User: How can a minibinder grip the quinol monooxygenase YgiN at a mostly helical site where charged side chains, small hydroxyl groups and greasy patches lie side by side?

The target is: MVVLVATMKAKQGREAELETVLKSMIPMVEQESGTVQYCLHRSQEEPGKFLFYEKYTDKAALDFHSTTPYLRDLFKKLAPLLAEKSAIDLYEEVASIKR

The starting binder is: SYSDLSDEEKRRIFDILAAAAKKAKDPNATDEALAEFFDAVVDNPGGLELAKEVLKKLATREELENLAKKFKKLDGAAALLGSKVREVIAEMDQ

In silico complex, binder last:
Amino acid sequence: MVVLVATMKAKQGREAELETVLKSMIPMVEQESGTVQYCLHRSQEEPGKFLFYEKYTDKAALDFHSTTPYLRDLFKKLAPLLAEKSAIDLYEEVASIKR
Amino acid sequence: SYSDLSDEEKRRIFDILAAAAKKAKDPNATDEALAEFFDAVVDNPGGLELAKEVLKKLATREELENLAKKFKKLDGAAALLGSKVREVIAEMDQ
Repeated sequence: MVVLVATMKAKQGREAELETVLKSMIPMVEQESGTVQYCLHRSQEEPGKFLFYEKYTDKAALDFHSTTPYLRDLFKKLAPLLAEKSAIDLYEEVASIKR
Repeated sequence: SYSDLSDEEKRRIFDILAAAAKKAKDPNATDEALAEFFDAVVDNPGGLELAKEVLKKLATREELENLAKKFKKLDGAAALLGSKVREVIAEMDQ
């Protein structure tokens, strides 16, 4: 399983707008068969900071998501809303609980 | 998908990607040239697999190292191409 963590910080006054744009990804990504989790989080400490936790079945599933037109279109919409460059980091899941 | 492409389609898409890659791997390439290569990958079926083949054939290791760094500095989904370029470098080392 491949894990991607992306963090984004809104410009002051653009926090709600950034959140709305980020939420718009959920219904499109939900259709991706190789995307296991795609979770949007709001920072409790920094206003306007958001985190996506993303889990893919394998590298090919991440490659599919990464080359979709709607992800490309998302980043065009994000550009005027972001205070700084988004941070993207890749992880391998080592262990987890089951519920 | 790549597996569904005929040999003729693969050749046509390879040529499109090769033209974009030659511009992008130039040490003086602008961010616009990098974005054009990424767009070609997104807009063509099997584009990512064929882009790896193009890079293996057309780029030196030094050009690939530079290209990976440039993509990583871009914002958004294009930044993820940087890690794909590094995969090509690793495959060349084997």

Model: It has to pair charges and cover nonpolar surface without stranding polar groups away from water. All structures and outcomes here are computed, with no affinity measurements behind them. Each mutant is compared with the baseline, the best design so far.

User: Is it neutral to change the binder's aspartate 39 to glutamine, lysine 72 to glutamine, leucine 74 to tyrosine and alanine 77 to valine?

Model: Asp39 pairs with target Arg72, Lys72 and Leu74 meet target Lys85, and Ala77 rests on target Leu71 and Phe75. The set is predicted to be detrimental. No reliable pose emerges, and no single edit can be blamed.

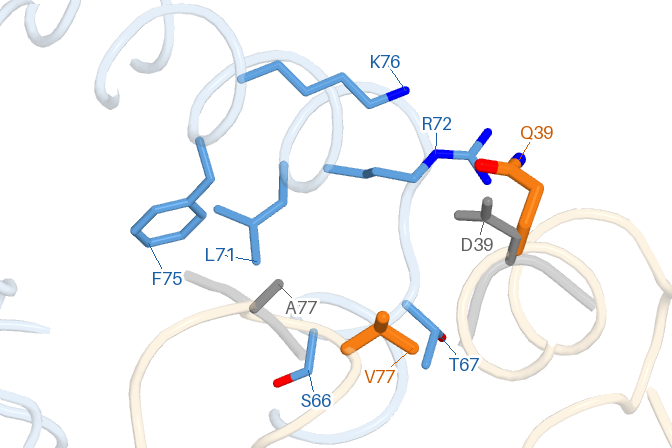
Alanine 77 to valine and aspartate 39 to glutamine are overlaid on the earlier pose near target Arg72 and Phe75, with old side chains gray, new ones orange and target residues blue. Only one of the repeated predictions is pictured each time, with dashes for its possible hydrogen bonds; the text goes by what most predictions agree on, which may be fewer bonds.

User: Is lysine 72 to tryptophan alone better, worse or the same?

Model: Binder Lys72, on helix 4, shares a backbone hydrogen bond with target Lys85. The mutant is predicted to be worse. Its placement is uncertain, though the bulky ring may be hard to accommodate.

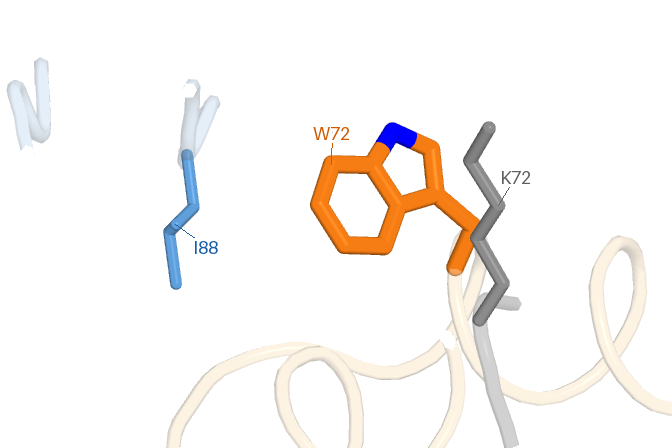
Lysine 72 to tryptophan appears near target Ile88.

User: Does aspartate 39 to glutamate with leucine 48 to tyrosine at least match the baseline?

Model: Asp39 forms its salt bridge from helix 2, while Leu48 on helix 3 lies against target Asp63. In the prediction, the mutant falls short. Both side chains grow, but without a dependable pose, crowding is only a guess.

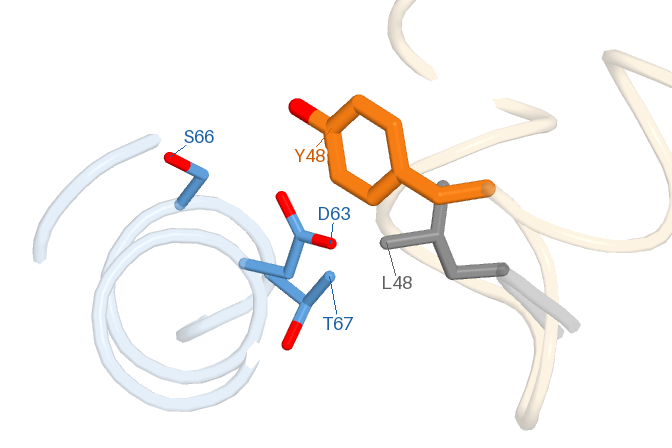
Leucine 48 to tyrosine appears near target Asp63, Ser66 and Thr67.

User: Tell me what phenylalanine 38 to tyrosine with alanine 77 to proline does to affinity.

Model: Phe38 on helix 2 leans on target Arg72, and Ala77 on helix 5 touches target Leu71 and Phe75. The pair raises predicted affinity and becomes the baseline. Both keep those contacts, while Tyr38 hydrogen-bonds to the backbone of target Ser66 and Pro77 also reaches that serine. The added hydroxyl, the rigid ring or both may help.

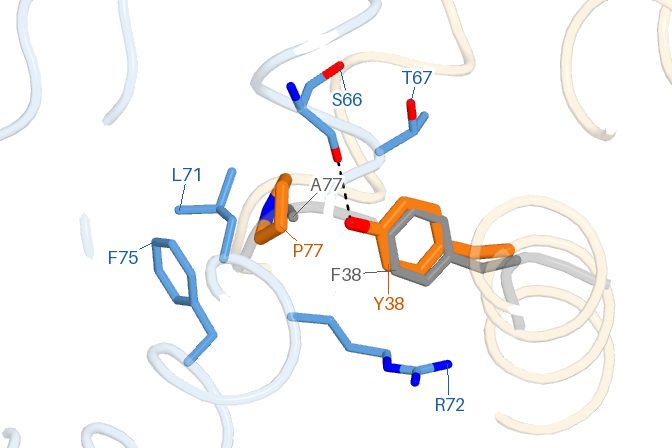
Phenylalanine 38 to tyrosine and alanine 77 to proline appear with target Ser66, Leu71, Arg72 and Phe75.

User: Is tyrosine 2 to leucine neutral?

Model: Tyr2 sits in a loop with no lasting target contact. Yes, it is predicted to be neutral, and the baseline stays. Leucine likewise makes no steady contact.

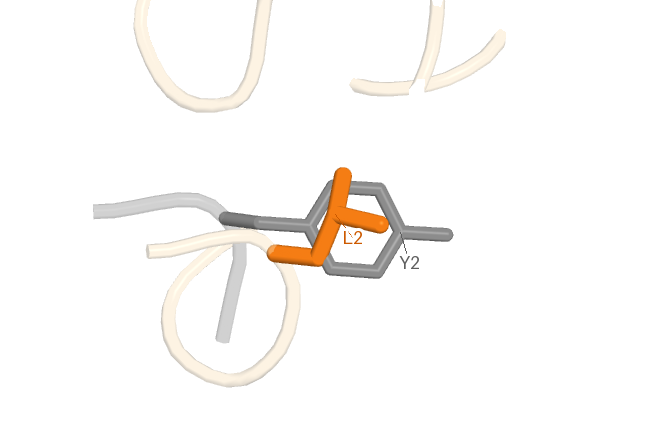
Tyrosine 2 to leucine appears with no target residue nearby.

User: How does valine 42 to histidine compare?

Model: Val42 on helix 2 nestles among target Thr67, Pro69 and Arg72. Predicted binding is far worse. No convincing pose remains, perhaps because a larger, polar ring cannot fit that niche.

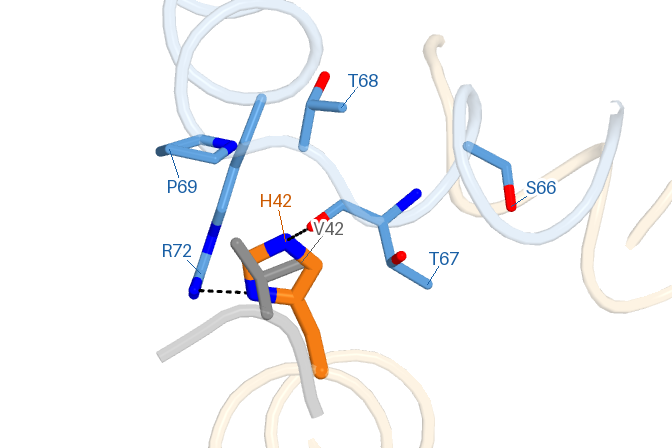
Valine 42 to histidine appears with target Thr67, Pro69 and Arg72.

User: I need something at least as good as the baseline. Does leucine 80 to valine clear that bar?

Model: Leu80 on helix 5 touches target Leu4, Ser66 and Leu90. Yes, the mutant is predicted to surpass the baseline, and replaces it. Val80 meets target Asp63 and Ser66, while binder Tyr38 and Leu48 gain contact with target Thr67. The shorter side chain may let the binder settle closer.

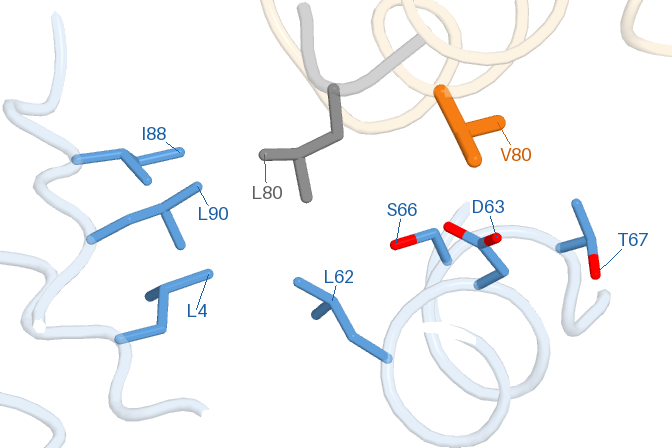
Leucine 80 to valine appears with target Leu4, Asp63, Ser66 and Leu90.

User: What does leucine 81 to glutamine do?

Model: Leu81 on helix 5 has no steady target partner. The edit lowers predicted affinity. Gln81 only grazes target Ser66 and Thr67, and binder Lys84 loses its salt bridge to target Asp63, which may contribute.

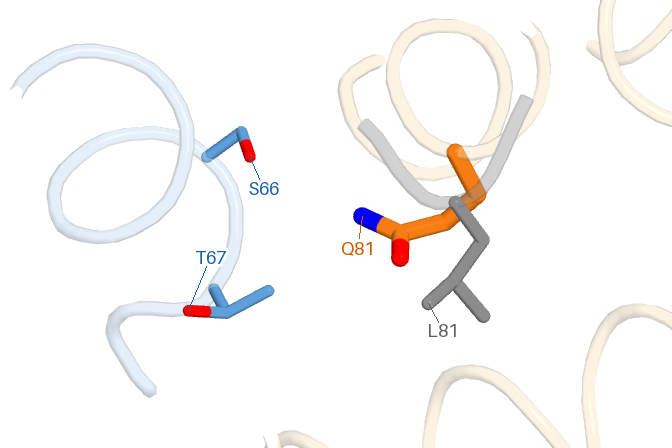
Leucine 81 to glutamine appears near target Ser66 and Thr67, with the old binder overlaid on the new pose.

User: Is leucine 81 to glutamine neutral when joined by glutamate 87 to aspartate?

Model: Leu81 lacks a partner, while Glu87, on the same helix, pairs with target Lys59 close to the like charge of target Asp63. No, the combination is predicted to be detrimental. Gln81 hydrogen-bonds to target Ser66 and Asp87 keeps the salt bridge, so the contacts do not readily explain the loss.

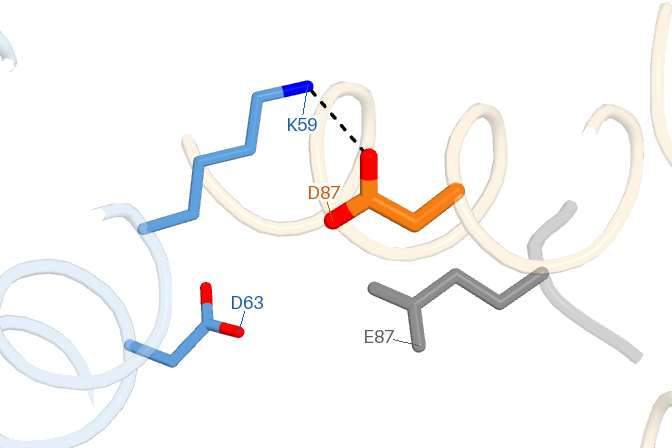
Glutamate 87 to aspartate appears with target Lys59 and Asp63.

User: Is the binder better, worse or the same with tyrosine 38 to phenylalanine, valine 42 to alanine, aspartate 75 to glutamate and proline 77 to aspartate?

Model: Tyr38, Val42 and Pro77 cover the target from Ser66 to Phe75, and loop residue Asp75 touches target Lys85. It is predicted to be far worse, with no trustworthy pose. Lost packing, a missing hydroxyl or charge on a greasy patch could each contribute.

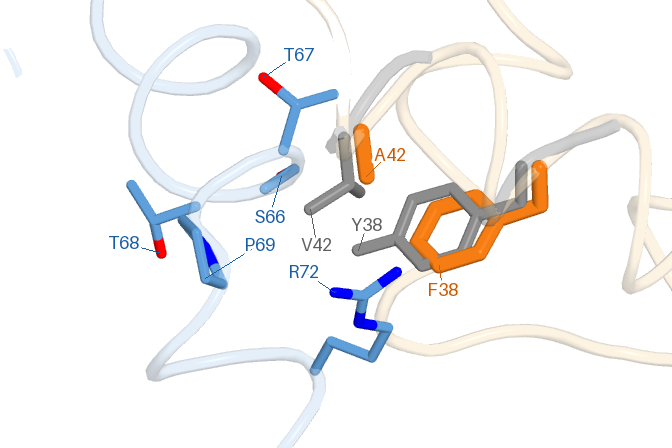
Tyrosine 38 to phenylalanine and valine 42 to alanine are overlaid on the earlier pose near target Ser66, Pro69 and Arg72.

User: Does valine 42 to serine measure up to the baseline?

Model: Val42 fills the niche beside target Pro69. No, predicted binding falls far short, and the pose is unresolved. Since small serine and large histidine both fare badly, the niche probably favors compact nonpolar bulk.

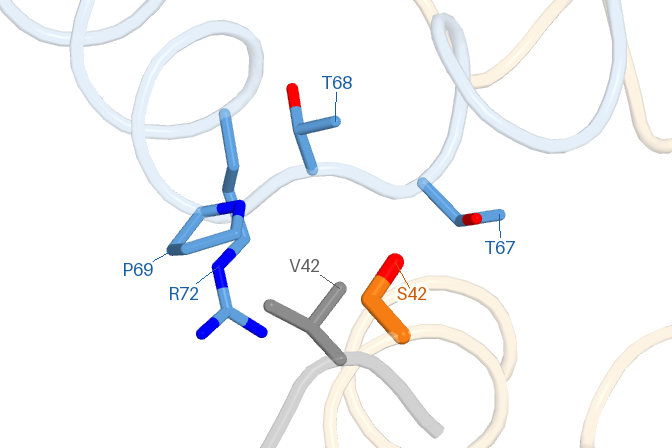
Valine 42 to serine appears with target Thr67, Pro69 and Arg72.

User: What happens to affinity with aspartate 39 to glutamine and glycine 76 to isoleucine?

Model: Asp39 pairs with target Arg72, and loop residue Gly76 brushes target Phe75. Predicted affinity drops sharply, leaving no clear pose. One edit removes a charge, and the other may strain or crowd the loop.

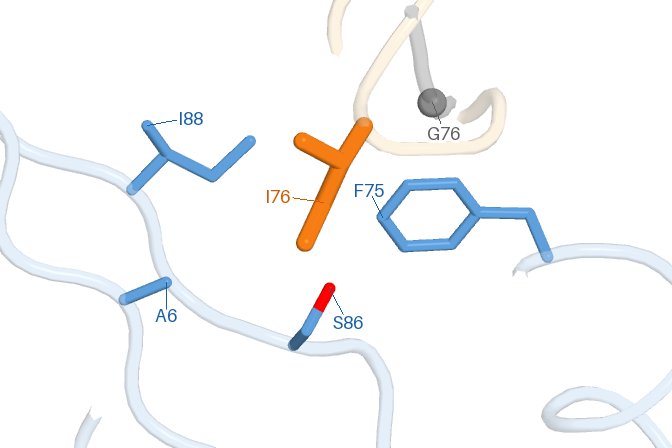
Glycine 76 to isoleucine appears with target Phe75, Ser86 and Ile88.

User: Are aspartate 43 to arginine, leucine 48 to asparagine, proline 77 to alanine and alanine 79 to glycine neutral together?

Model: Asp43 pairs with target Arg72, Leu48 touches target Asp63 and Thr67, Pro77 covers target Leu71 and Phe75, and Ala79 has no steady partner. No, they are predicted to be highly detrimental. The pose is uncertain, and repulsion between arginines is one possible cause among several.

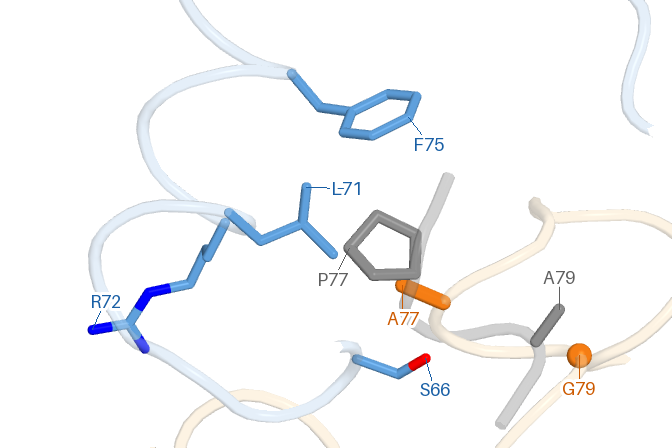
Proline 77 to alanine and alanine 79 to glycine are overlaid on the earlier pose near target Leu71 and Phe75.

User: How about tyrosine 38 to phenylalanine, aspartate 39 to tyrosine, aspartate 75 to alanine and lysine 84 to leucine: better, worse or the same?

Model: In order, the old residues engage target Ser66, Arg72, Lys85 and Asp63. The prediction is far worse, without a settled pose. The groups behind a hydrogen bond and salt bridges vanish together, so their effects cannot be separated.

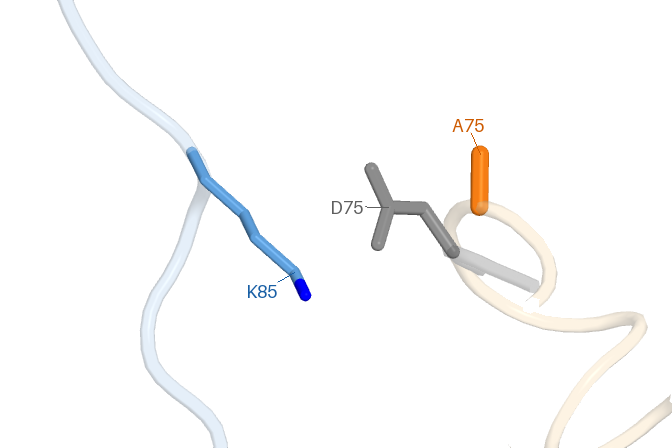
Aspartate 75 to alanine is overlaid on the earlier pose near target Lys85.

User: Does a mutant with valine 41 to isoleucine, leucine 81 to glutamine, lysine 84 to methionine and glutamate 87 to aspartate clear the bar?

Model: Val41 on helix 2 touches target Thr67, Leu81 lacks a partner, and Glu87 pairs with target Lys59. Lys84 on helix 5 pairs with target Asp63 but also sits near that Lys59. Yes, the mutant is predicted to surpass the baseline by far, and takes its place.

Ile41 and Asp87 keep their partners, Gln81 hydrogen-bonds to target Ser66, and Met84 only skims the target. Binder Lys52 now pairs with target Asp63, and binder Leu74 gains a backbone hydrogen bond to target Lys85. The edits at 81 and 87 lose as a pair, so the difference lies with Ile41, Met84 or both, perhaps through fuller packing or relieved repulsion between lysines.

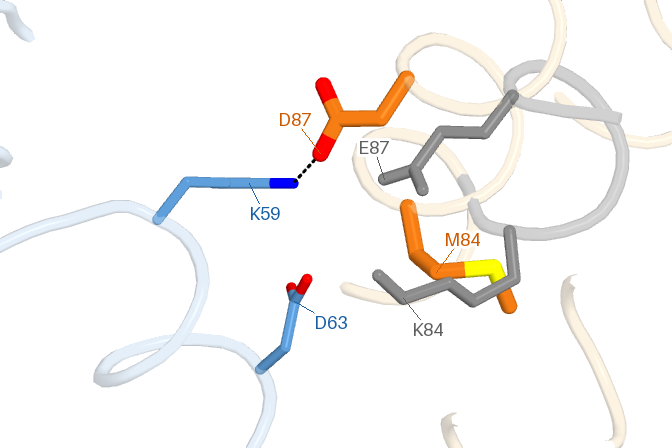
Glutamate 87 to aspartate and lysine 84 to methionine appear with target Lys59 and Asp63.

User: Tell me what aspartate 43 to histidine does.

Model: Asp43 on helix 2 forms a salt bridge with target Arg72. The edit greatly lowers predicted affinity. His43 still touches the arginine, suggesting that contact cannot substitute for negative charge.

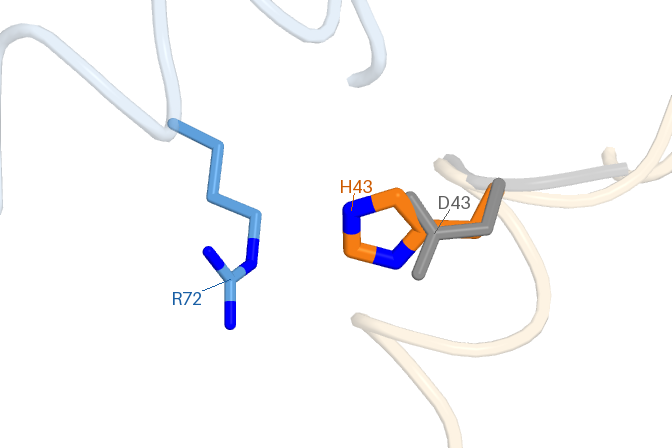
Aspartate 43 to histidine appears with target Arg72.

User: Is leucine 48 to tyrosine neutral by itself?

Model: Leu48 lies against target Asp63. No, it is predicted to be strongly detrimental. Tyr48 keeps that contact, but binder Lys52 loses its salt bridge to the same aspartate, possibly displaced by the ring.

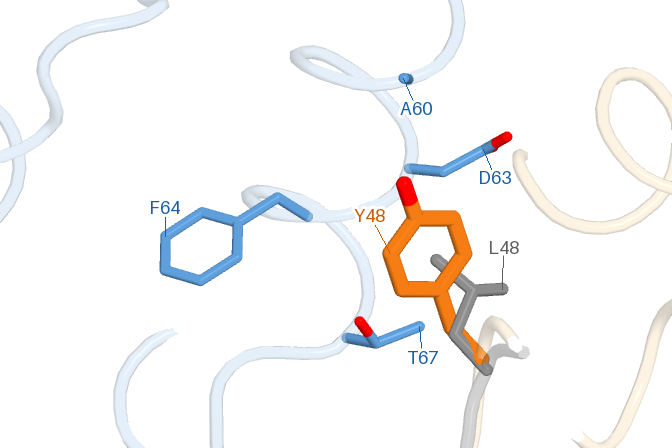
Leucine 48 to tyrosine appears with target Asp63, Phe64 and Thr67.

User: How do lysine 52 to phenylalanine, aspartate 75 to lysine, proline 77 to tyrosine and glutamine 81 to histidine compare with the baseline?

Model: Lys52 on helix 3 pairs with target Asp63, Asp75 hydrogen-bonds to target Ser86, and Pro77 and Gln81 both meet target Ser66. Together the edits are predicted to be far worse. No credible pose remains, plausibly from added bulk and lost polar partners.

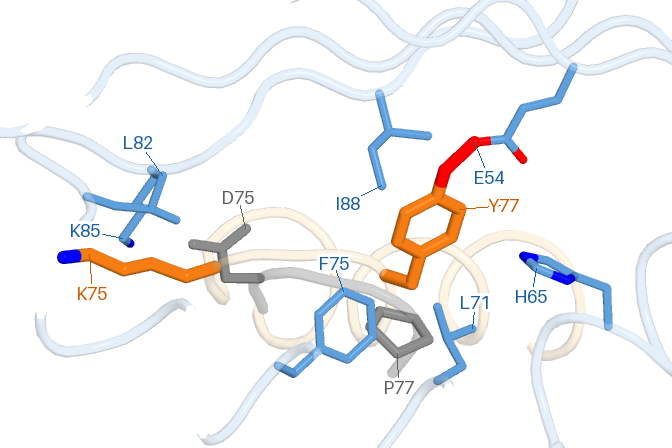
Proline 77 to tyrosine and aspartate 75 to lysine appear with target Leu71, Phe75 and Lys85.

User: Which design comes out best?

Model: The one carrying Tyr38, Ile41, Pro77, Val80, Gln81, Met84 and Asp87. It is predicted to bind far better than the start, with a confidently modelled interface.

Its sequence is: SYSDLSDEEKRRIFDILAAAAKKAKDPNATDEALAEFYDAIVDNPGGLELAKEVLKKLATREELENLAKKFKKLDGPAAVQGSMVRDVIAEMDQ

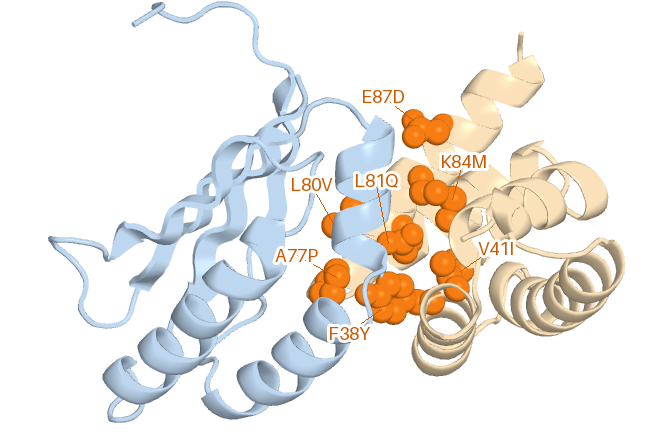
The final complex shows the target in pale blue and the binder in pale orange, with side chains that differ from the start as orange spheres.

User: What does this target want from a binder?

Model: On binder helix 2, the predictions favor aspartates at 39 and 43 facing target Arg72, and compact, nonpolar Val42 beside target Pro69. Single edits support Val42 and Asp43, as well as leucine over tyrosine at 48 and valine over leucine at 80.

With support only from combined edits, they also favor Tyr38 and Gln81 hydrogen-bonding to target Ser66, Ile41 against target Thr67, Pro77 on target Leu71 and Phe75, and uncharged Met84. Around these, binder Lys52, Asp75 and Asp87 supply polar partners for target Asp63, Ser86 and Lys59, respectively.

The predictions disfavor polar residues at binder position 42, losing the charge at 43, and large aromatic rings at 48 or 72. Context matters too: Gln81 loses alone yet belongs to the best predicted combination.